# Building a Minibinder against a Ferritin-like Domain-Containing Protein from Eubacteriales

Target, ferritin-like domain-containing protein: MDEKRTAKLKKIYELENLQIHYYHSQLSESDDPIFNKALFKIVEADKKHAEFFTELFREHNVNIPLITASIADIAGSIIGEAIELAGQENICKIGFALENQILEIYADLIEENLNSDLLDKLIDFKIDKEFHALWLQHYAQYLKHQKSQKSYSNNLIQNPIEDHPTVNMNVRLI

Starting binder, 82 residues: MLLERLKKKPTGEEFEIYFDLAELAFKALGRFPGPKDRKEAKKRFIKLVKERGLTNLSDEELDEFADEVIEDVKELQKEVEE

This is the structural model for those sequences.
Amino acid sequence: MDEKRTAKLKKIYELENLQIHYYHSQLSESDDPIFNKALFKIVEADKKHAEFFTELFREHNVNIPLITASIADIAGSIIGEAIELAGQENICKIGFALENQILEIYADLIEENLNSDLLDKLIDFKIDKEFHALWLQHYAQYLKHQKSQKSYSNNLIQNPIEDHPTVNMNVRLI
Amino acid sequence: MLLERLKKKPTGEEFEIYFDLAELAFKALGRFPGPKDRKEAKKRFIKLVKERGLTNLSDEELDEFADEVIEDVKELQKEVEE
Repeated sequence: MDEKRTAKLKKIYELENLQIHYYHSQLSESDDPIFNKALFKIVEADKKHAEFFTELFREHNVNIPLITASIADIAGSIIGEAIELAGQENICKIGFALENQILEIYADLIEENLNSDLLDKLIDFKIDKEFHALWLQHYAQYLKHQKSQKSYSNNLIQNPIEDHPTVNMNVRLI
Repeated sequence: MLLERLKKKPTGEEFEIYFDLAELAFKALGRFPGPKDRKEAKKRFIKLVKERGLTNLSDEELDEFADEVIEDVKELQKEVEE
């Protein structure tokens, strides 16, 4: 691996671990089971990404990166901001910003590695992070709308499972 | 609609299924994003759903469901890009 590509891979690894820490620290603070289950699934995916990069570095005799001072400053600022703004909506908004930050690095790196097994993995991981970003954005919007709906007292939420005859969720769950 | 299911507050077990289905649809569409690739994206989504054991649907039922899920995810992706 060349030095420029290795530096970008190390940065992705550091940011994946930052995001793991960020999301994991939010899991025990909420009684919202949807929020907790989603963050747990995001953390599990990010751990698989970090494990892949760890193995990749070992195979190429690359030192596993330590968090740099600039990444540590970003982590401290983000964790402090989450604590001050407390609430699932703001946690999701910050998570969305973190996902967008790492997505830019994935995109840049993918343009450099067009026909390798590494490219295939980077594309797969980028898609995972695009999904996480989307979910965080939409869940923040859901929580915002839930506050507004309390003001208007109407709950228009339907149970979509019952409206989808091609999926038998009861069979799956039993 | 998958978007509505993800925005709604289902039970925890229902949500896990919806989250997994959306994940698999994103993986399928991320590899086959264009309208002319729709058939291949659907084929990949169905394969991934079966591999995870997420449904007992017949092949015909899953085929119809896959069309709905993939269309919903495409709408979600347009919202993010805008």

Every structure and outcome described here was computed, not measured, so real binding could turn out differently.

## Round 1: D20W/L76H

The first round replaced Asp20 in the binder's helix 1 with tryptophan and Leu76 in its helix 3 with histidine. The modelled interface deteriorated, and the starting binder remained the parent sequence. Neither the parent nor the variant had a reliably predicted placement on the target, so no contact could be credited or blamed. D20W exchanged a small acid for a large aromatic, and L76H exchanged a nonpolar side chain for a more polar one; the round could not separate their effects.

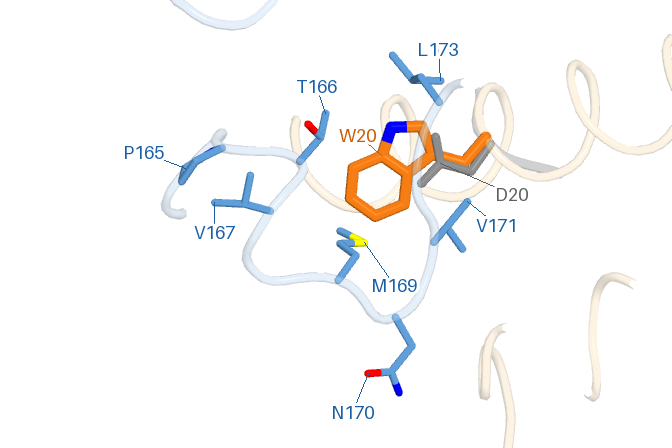
Close-up of D20W, with the old side chain gray, the new one orange and target residues including Pro165, Val167, Met169 and Val171 blue; the old binder is laid onto the new pose. These views use one predicted model apiece and draw its polar contacts as dashes; the discussion ignores those that don't recur across predictions.

## Round 2: K7E/E16R/G53N/E79K

Four mutations came together: K7E and G53N in binder loops, E16R in helix 1 and E79K in helix 3. The modelled interface deteriorated again, leaving the parent sequence unchanged. Three of the four reversed a charge, which would turn any attraction to an oppositely charged target residue into repulsion. Whether that happened is unclear, because the placement was still unreliable both before and after.

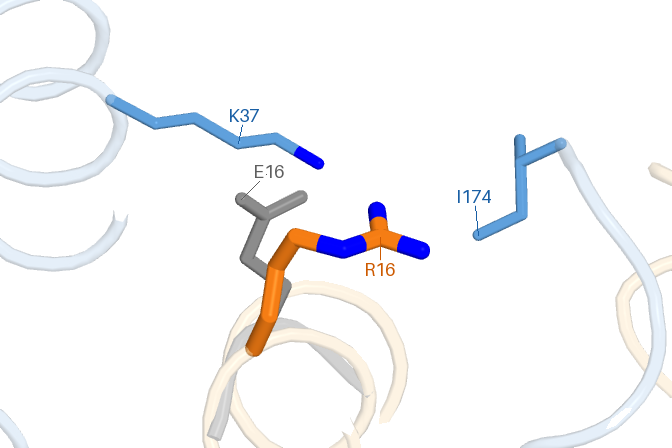
Close-up of E16R, with target residues Lys37 and Ile174 and the old binder laid onto the new pose.

## Round 3: F19L/R31N

Both mutations were in helix 1 of the binder. F19L replaced an aromatic ring with a smaller, branched side chain, and R31N removed a positive charge. The modelled interface deteriorated, so the parent sequence stayed in place. With no dependable contacts in either model, the result could not be traced to one residue. Loss of the ring at position 19 is a possible cause, no more.

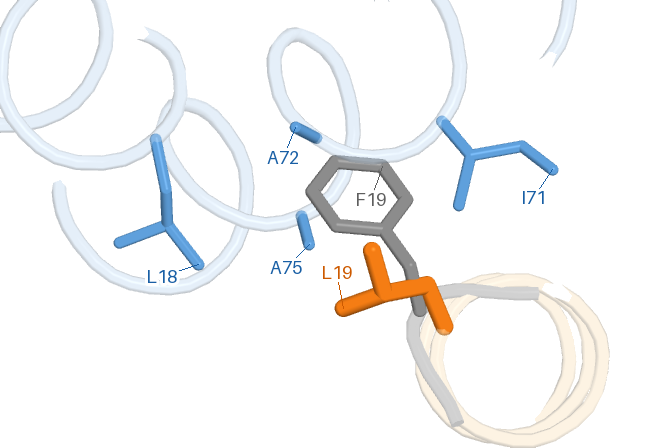
Close-up of F19L, with target residues Leu18, Ile71, Ala72 and Ala75 and the old binder laid onto the new pose.

## Round 4: K8H/F26L/R31P/E61I

This variant combined K8H in a loop, F26L and R31P in helix 1, and E61I in helix 3. The modelled interface deteriorated, and the parent sequence was kept. Proline fits poorly within a helix because its backbone nitrogen has no hydrogen to donate, so R31P may have carried a cost. The four changes were not separated, however, and neither model placed the binder confidently.

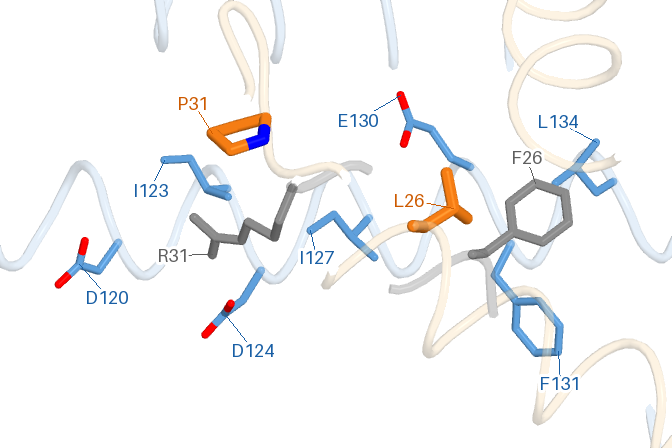
Close-up of F26L and R31P, with target residues Asp120, Ile123, Asp124, Ile127, Glu130, Phe131 and Leu134.

## Round 5: K9W/K27A

Here a loop lysine became tryptophan and a helix 1 lysine became alanine. The modelled interface deteriorated, and the parent sequence did not change. Both mutations removed a positive charge, and K27A also removed most of the side chain. The contacts offered no explanation, since neither version had a trustworthy pose.

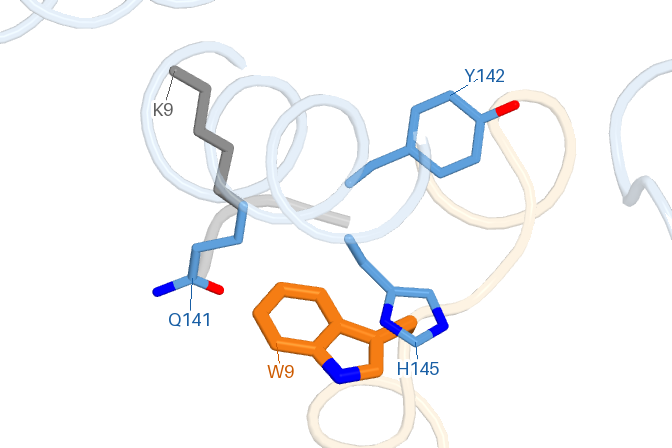
Close-up of K9W, with target residues Gln141, Tyr142 and His145 and the old binder laid onto the new pose.

## Round 6: L3F/G30K

L3F placed an aromatic ring in the binder's N-terminal loop, while G30K gave helix 1 a long, charged side chain where glycine had none. The modelled interface improved greatly, and this variant became the new parent sequence. A confident pose now existed. In it, the binder's Phe3 lay against the target's Ile34, Tyr139 and Tyr142, and the binder's Lys30 formed a salt bridge with the target's Glu130 while resting on Ile127. Opposite charges probably made lysine suitable beside Glu130, but the two mutations arrived together and their shares are unknown.

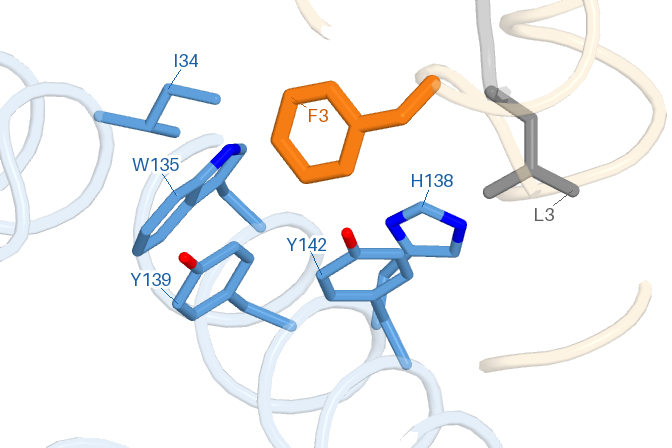
Close-up of L3F, with target residues Ile34, Trp135, His138, Tyr139 and Tyr142 and the old binder laid onto the new pose.

## Round 7: L6F/E16I

L6F enlarged a nonpolar loop residue, and E16I replaced a helix 1 acid with a nonpolar side chain. The modelled interface deteriorated, so the round 6 sequence remained the parent. Glu16 had formed salt bridges with the target's Lys37 and Lys41; Ile16 made only a marginal approach to Ile34. An uncharged side chain cannot pair with those lysines, which probably hurt. The binder's Glu13 picked up a salt bridge with Lys37, evidently without making up the difference. Position 6 also lost its contact with the target's Val167, and the binder shifted, so E16I cannot take all the blame.

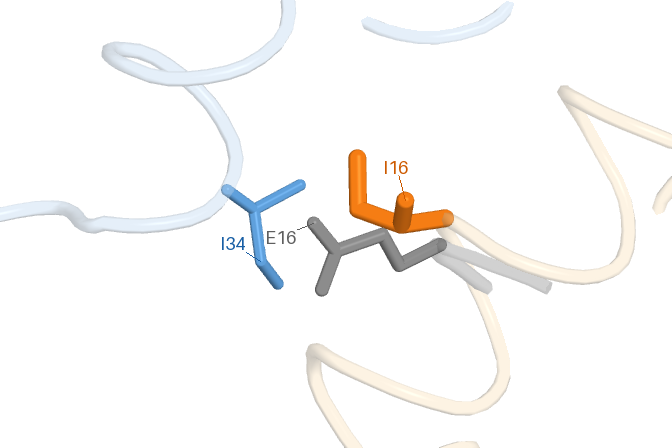
Close-up of E16I, with target residue Ile34 and the old binder laid onto the new pose.

## Round 8: F19V/L57I

Phe19 in helix 1 became valine, and Leu57 in a loop became isoleucine. The modelled interface deteriorated sharply, and the parent sequence stood. Phe19 had been nestled among the target's Ala38, Lys41, Phe131 and Trp135, while Leu57 had touched Met169. The variant had no dependable pose at all. Valine is smaller and has no ring, so it probably filled the space beside Phe131 and Trp135 less well, although L57I was changed at the same time.

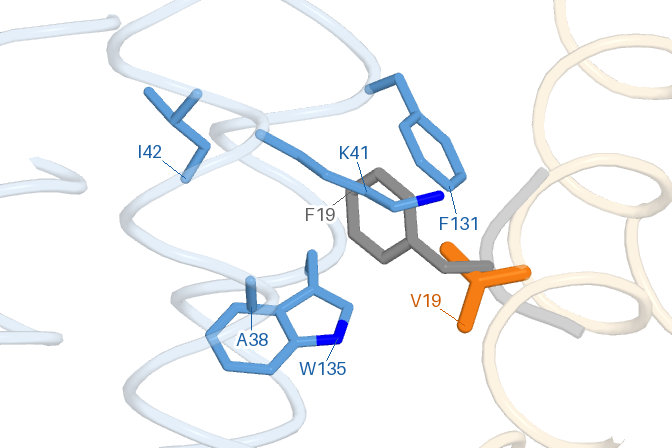
Close-up of F19V, with target residues Ala38, Lys41, Ile42, Phe131 and Trp135.

## Round 9: K8F/F15M

A loop lysine became phenylalanine, and Phe15 in helix 1 became methionine. The modelled interface deteriorated sharply, and the parent sequence was retained. Phe15 had contacted the target's Ile34, Ala38 and Trp135; Met15 kept only Ile34. Methionine is nonpolar but not aromatic, which may explain the poorer fit. Phe8 found no lasting partner, and contacts elsewhere disappeared as the binder moved, so the loss was not F15M's alone to explain.

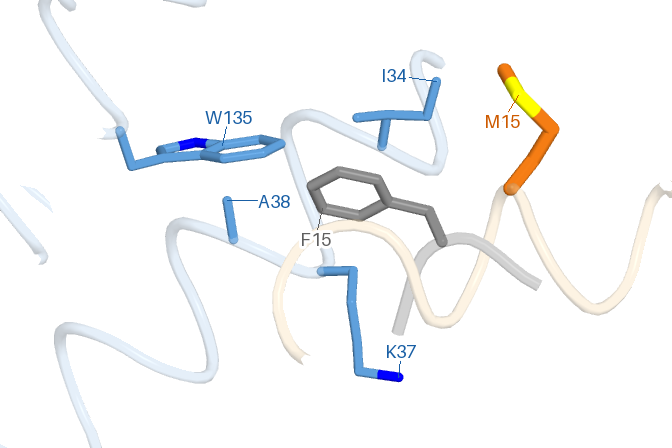
Close-up of F15M, with target residues Ile34, Lys37, Ala38 and Trp135.

## Round 10: L76H

This round tested L76H by itself, in helix 3. The modelled interface deteriorated, and the parent sequence was unchanged. Leu76 had covered the target's Leu134 and His138, whereas His76 kept only His138. Histidine is more polar than leucine, so it was probably a poorer partner for Leu134. The binder also shifted: Phe3 lost Tyr139 and Tyr142, while the binder's Arg31 gained a salt bridge with the target's Asp120.

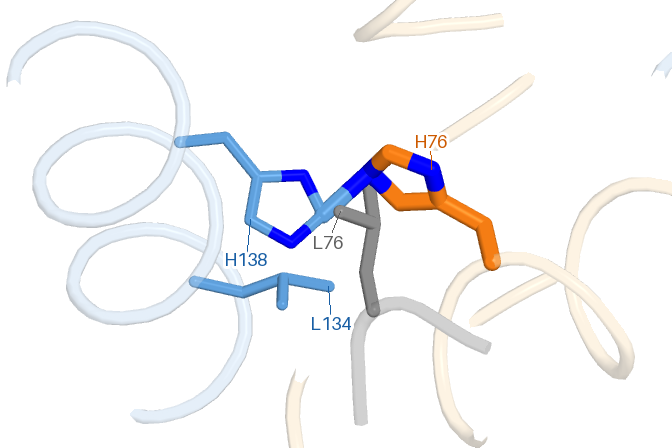
Close-up of L76H, with target residues Leu134 and His138.

## Round 11: K27R

Again a single mutation was tried, this time exchanging one positively charged residue for another in helix 1. The modelled interface improved, and K27R joined the parent sequence. Lys27 had already formed salt bridges with the target's Asp124 and Asp128. Arg27 kept both, added a hydrogen bond to the backbone of Asp124 and rested against Ile127. Arginine's larger, charged head can form several hydrogen bonds at once, which probably helped. The gain came even though Phe3 lost Tyr139 and Tyr142, and Lys30 lost its contact with Ile127.

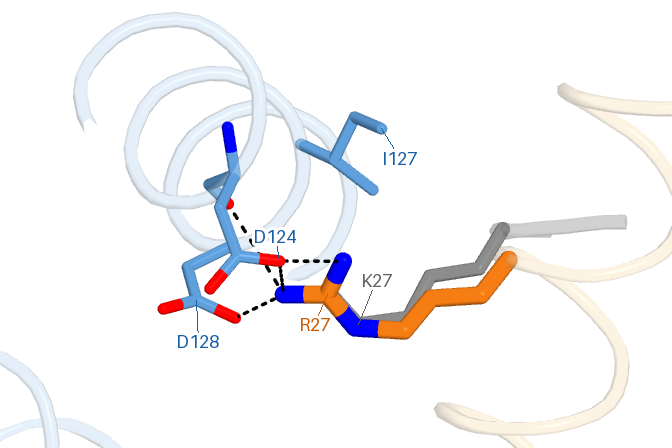
Close-up of K27R, with target residues Asp124, Ile127 and Asp128.

## Round 12: K9E/E14F

K9E reversed a charge in the loop, and E14F put a nonpolar ring in place of an acid on helix 1. The modelled interface deteriorated sharply, leaving the parent sequence as it was. Lys9 had only grazed the target's Ile34, and Glu14 had touched nothing consistently; their replacements made no lasting contacts either. The binder settled in a different pose, but the direct contacts do not show why.

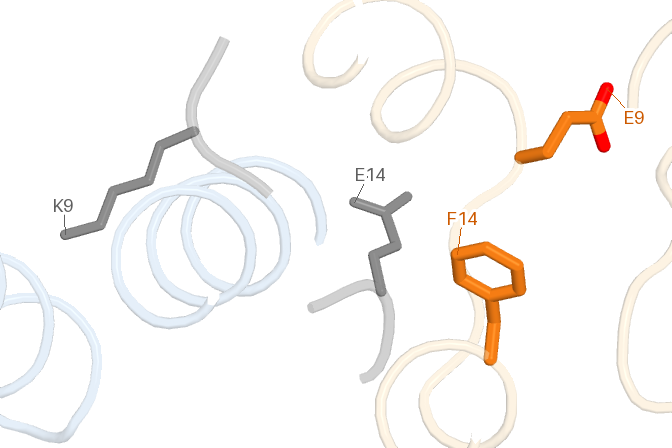
Close-up of K9E and E14F, with the old binder laid onto the new pose and no target residue close enough to be drawn.

## Round 13: E16D/V80A

E16D shortened an acid in helix 1, and V80A trimmed a nonpolar side chain in helix 3. The modelled interface improved, and both mutations were carried forward. Asp16 still lay against the target's Lys37 and Lys41, although its salt bridge moved from Lys37 to Lys41. Ala80 had much weaker contact with Leu134 and Gln137 than Val80, and lost His138. Keeping the negative charge near the lysines was probably favorable, but the contacts do not clearly account for the improvement.

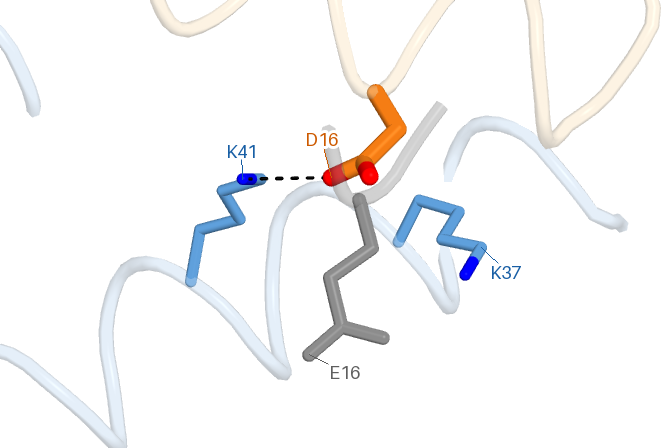
Close-up of E16D, with target residues Lys37 and Lys41.

## Round 14: L6E/F19Y/E61H/E82Q

This variant joined L6E and E82Q in loops with F19Y in helix 1 and E61H in helix 3. The modelled interface improved, and all four mutations entered the parent sequence. Tyr19 kept Phe19's contacts with the target's Ala38, Lys41, Phe131 and Trp135, so the aromatic ring was preserved. Leu6 had made only glancing contact with His164 and Thr166, and Glu6 made none that lasted. Positions 61 and 82 had no consistent target contact before or after. The contacts therefore do not reveal which mutation helped.

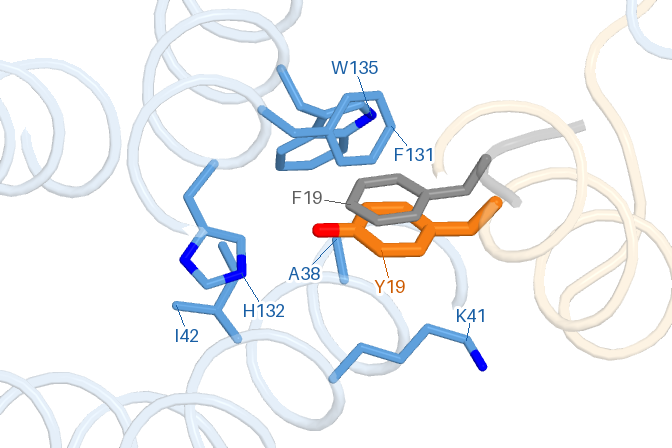
Close-up of F19Y, with target residues Ala38, Lys41, Ile42, Phe131, His132 and Trp135.

## Round 15: Y18R/Y19F/F26Q/L57F

Three helix 1 residues and one loop residue changed together. The modelled interface deteriorated sharply, and the round 14 sequence remained the parent. Tyr18 had covered the target's Met169 and Val171; Arg18 only skimmed Ile157. Phe26 had touched Ile127, Glu130, Phe131 and Leu134, but Gln26 retained only Phe131. Phe19 kept all of Tyr19's partners, and Phe57 made no more than weak contacts. Putting charged or polar groups where aromatics had met largely nonpolar residues probably hurt, though the pose was different and the four effects cannot be separated.

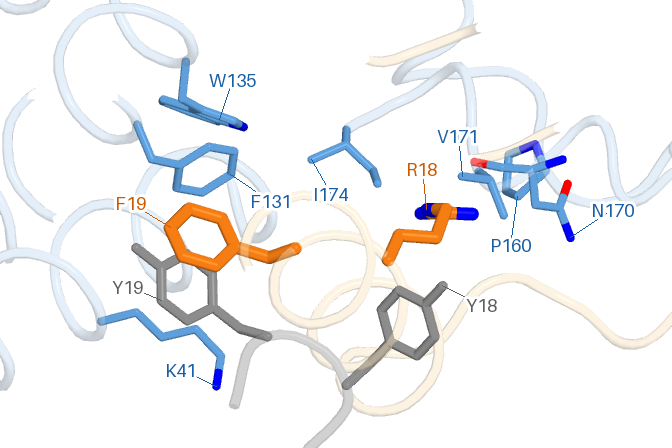
Close-up of Y18R and Y19F, with target residues Lys41, Phe131, Trp135, Pro160, Asn170, Val171 and Ile174.

## Round 16: K8L/Y18H

K8L made a loop residue nonpolar, and Y18H replaced a helix 1 tyrosine with a smaller, more polar ring. The modelled interface deteriorated, and the parent sequence was kept. Leu8 gained contact with the target's Arg172, but His18 lost Met169 and Val171. As the binder shifted, Phe15 also lost Lys37 and Ala38, and the backbone of Asp16 lost its hydrogen bond to Lys41. Histidine was probably a weaker nonpolar partner than tyrosine, although K8L may have contributed.

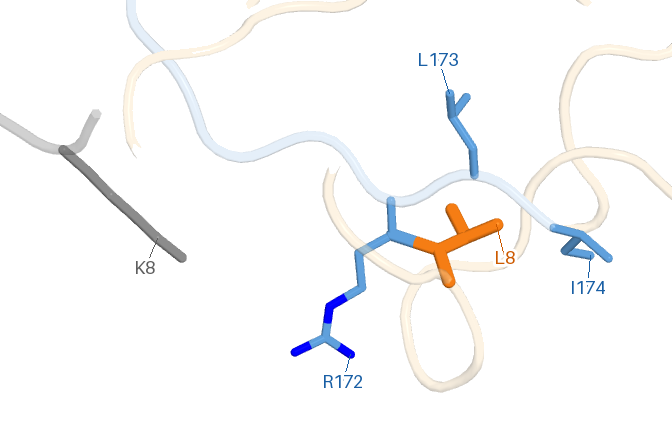
Close-up of K8L, with target residues Arg172, Leu173 and Ile174 and the old binder laid onto the new pose.

## The Final Sequence

The round 14 sequence was the overall best, with a modelled interface far better than that of the starting binder and a confidently predicted pose.

Final binder: MLFEREKKKPTGEEFDIYYDLAELAFRALKRFPGPKDRKEAKKRFIKLVKERGLTNLSDEHLDEFADEVIEDVKELQKEAEQ

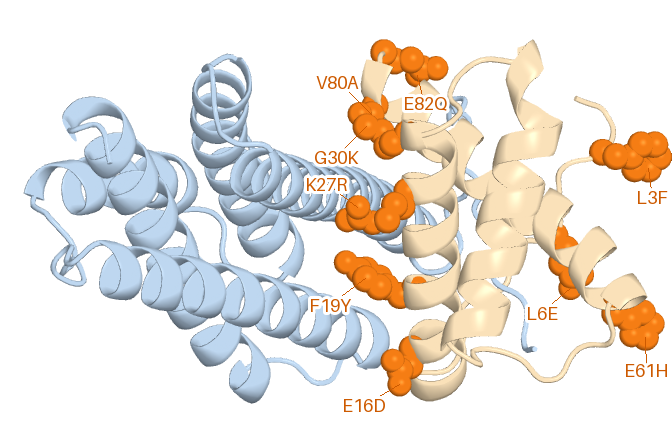
The whole final complex, with the target pale blue, the binder pale orange and the side chains that differ from the start shown as orange spheres.

## What This Target Wants from a Binder

The predictions favor a helix 1 that combines aromatic contacts with well-placed charges. Position 15 appears to need phenylalanine against the target's Ile34, Lys37, Ala38 and Trp135. Position 19 favors an aromatic ring near Ala38, Lys41, Phe131 and Trp135: leucine and valine appeared only in poorer variants, while the choice between phenylalanine and tyrosine is unresolved. Tyrosine at 18 and phenylalanine at 26 also look worth keeping, though their replacements were always tested alongside other mutations.

Charge should complement the target. An acid at position 16 suits Lys37 and Lys41, and a base at 30 suits Glu130. At 27, arginine is the better-supported choice beside Asp124 and Asp128, since K27R was tested alone. In helix 3, leucine at 76 is favored against Leu134 and His138; L76H alone weakened the modelled interface.

The predictions advise against removing or reversing the charges at 16 and 27, or placing polar groups at 18, 26 and 76. Binder Glu23 sits near the target's Asp128, a like-charge pairing that was never tested. Finally, more contact did not always mean a better prediction: K27R improved the modelled interface while Phe3 lost partners, and some changes away from the interface remain unexplained.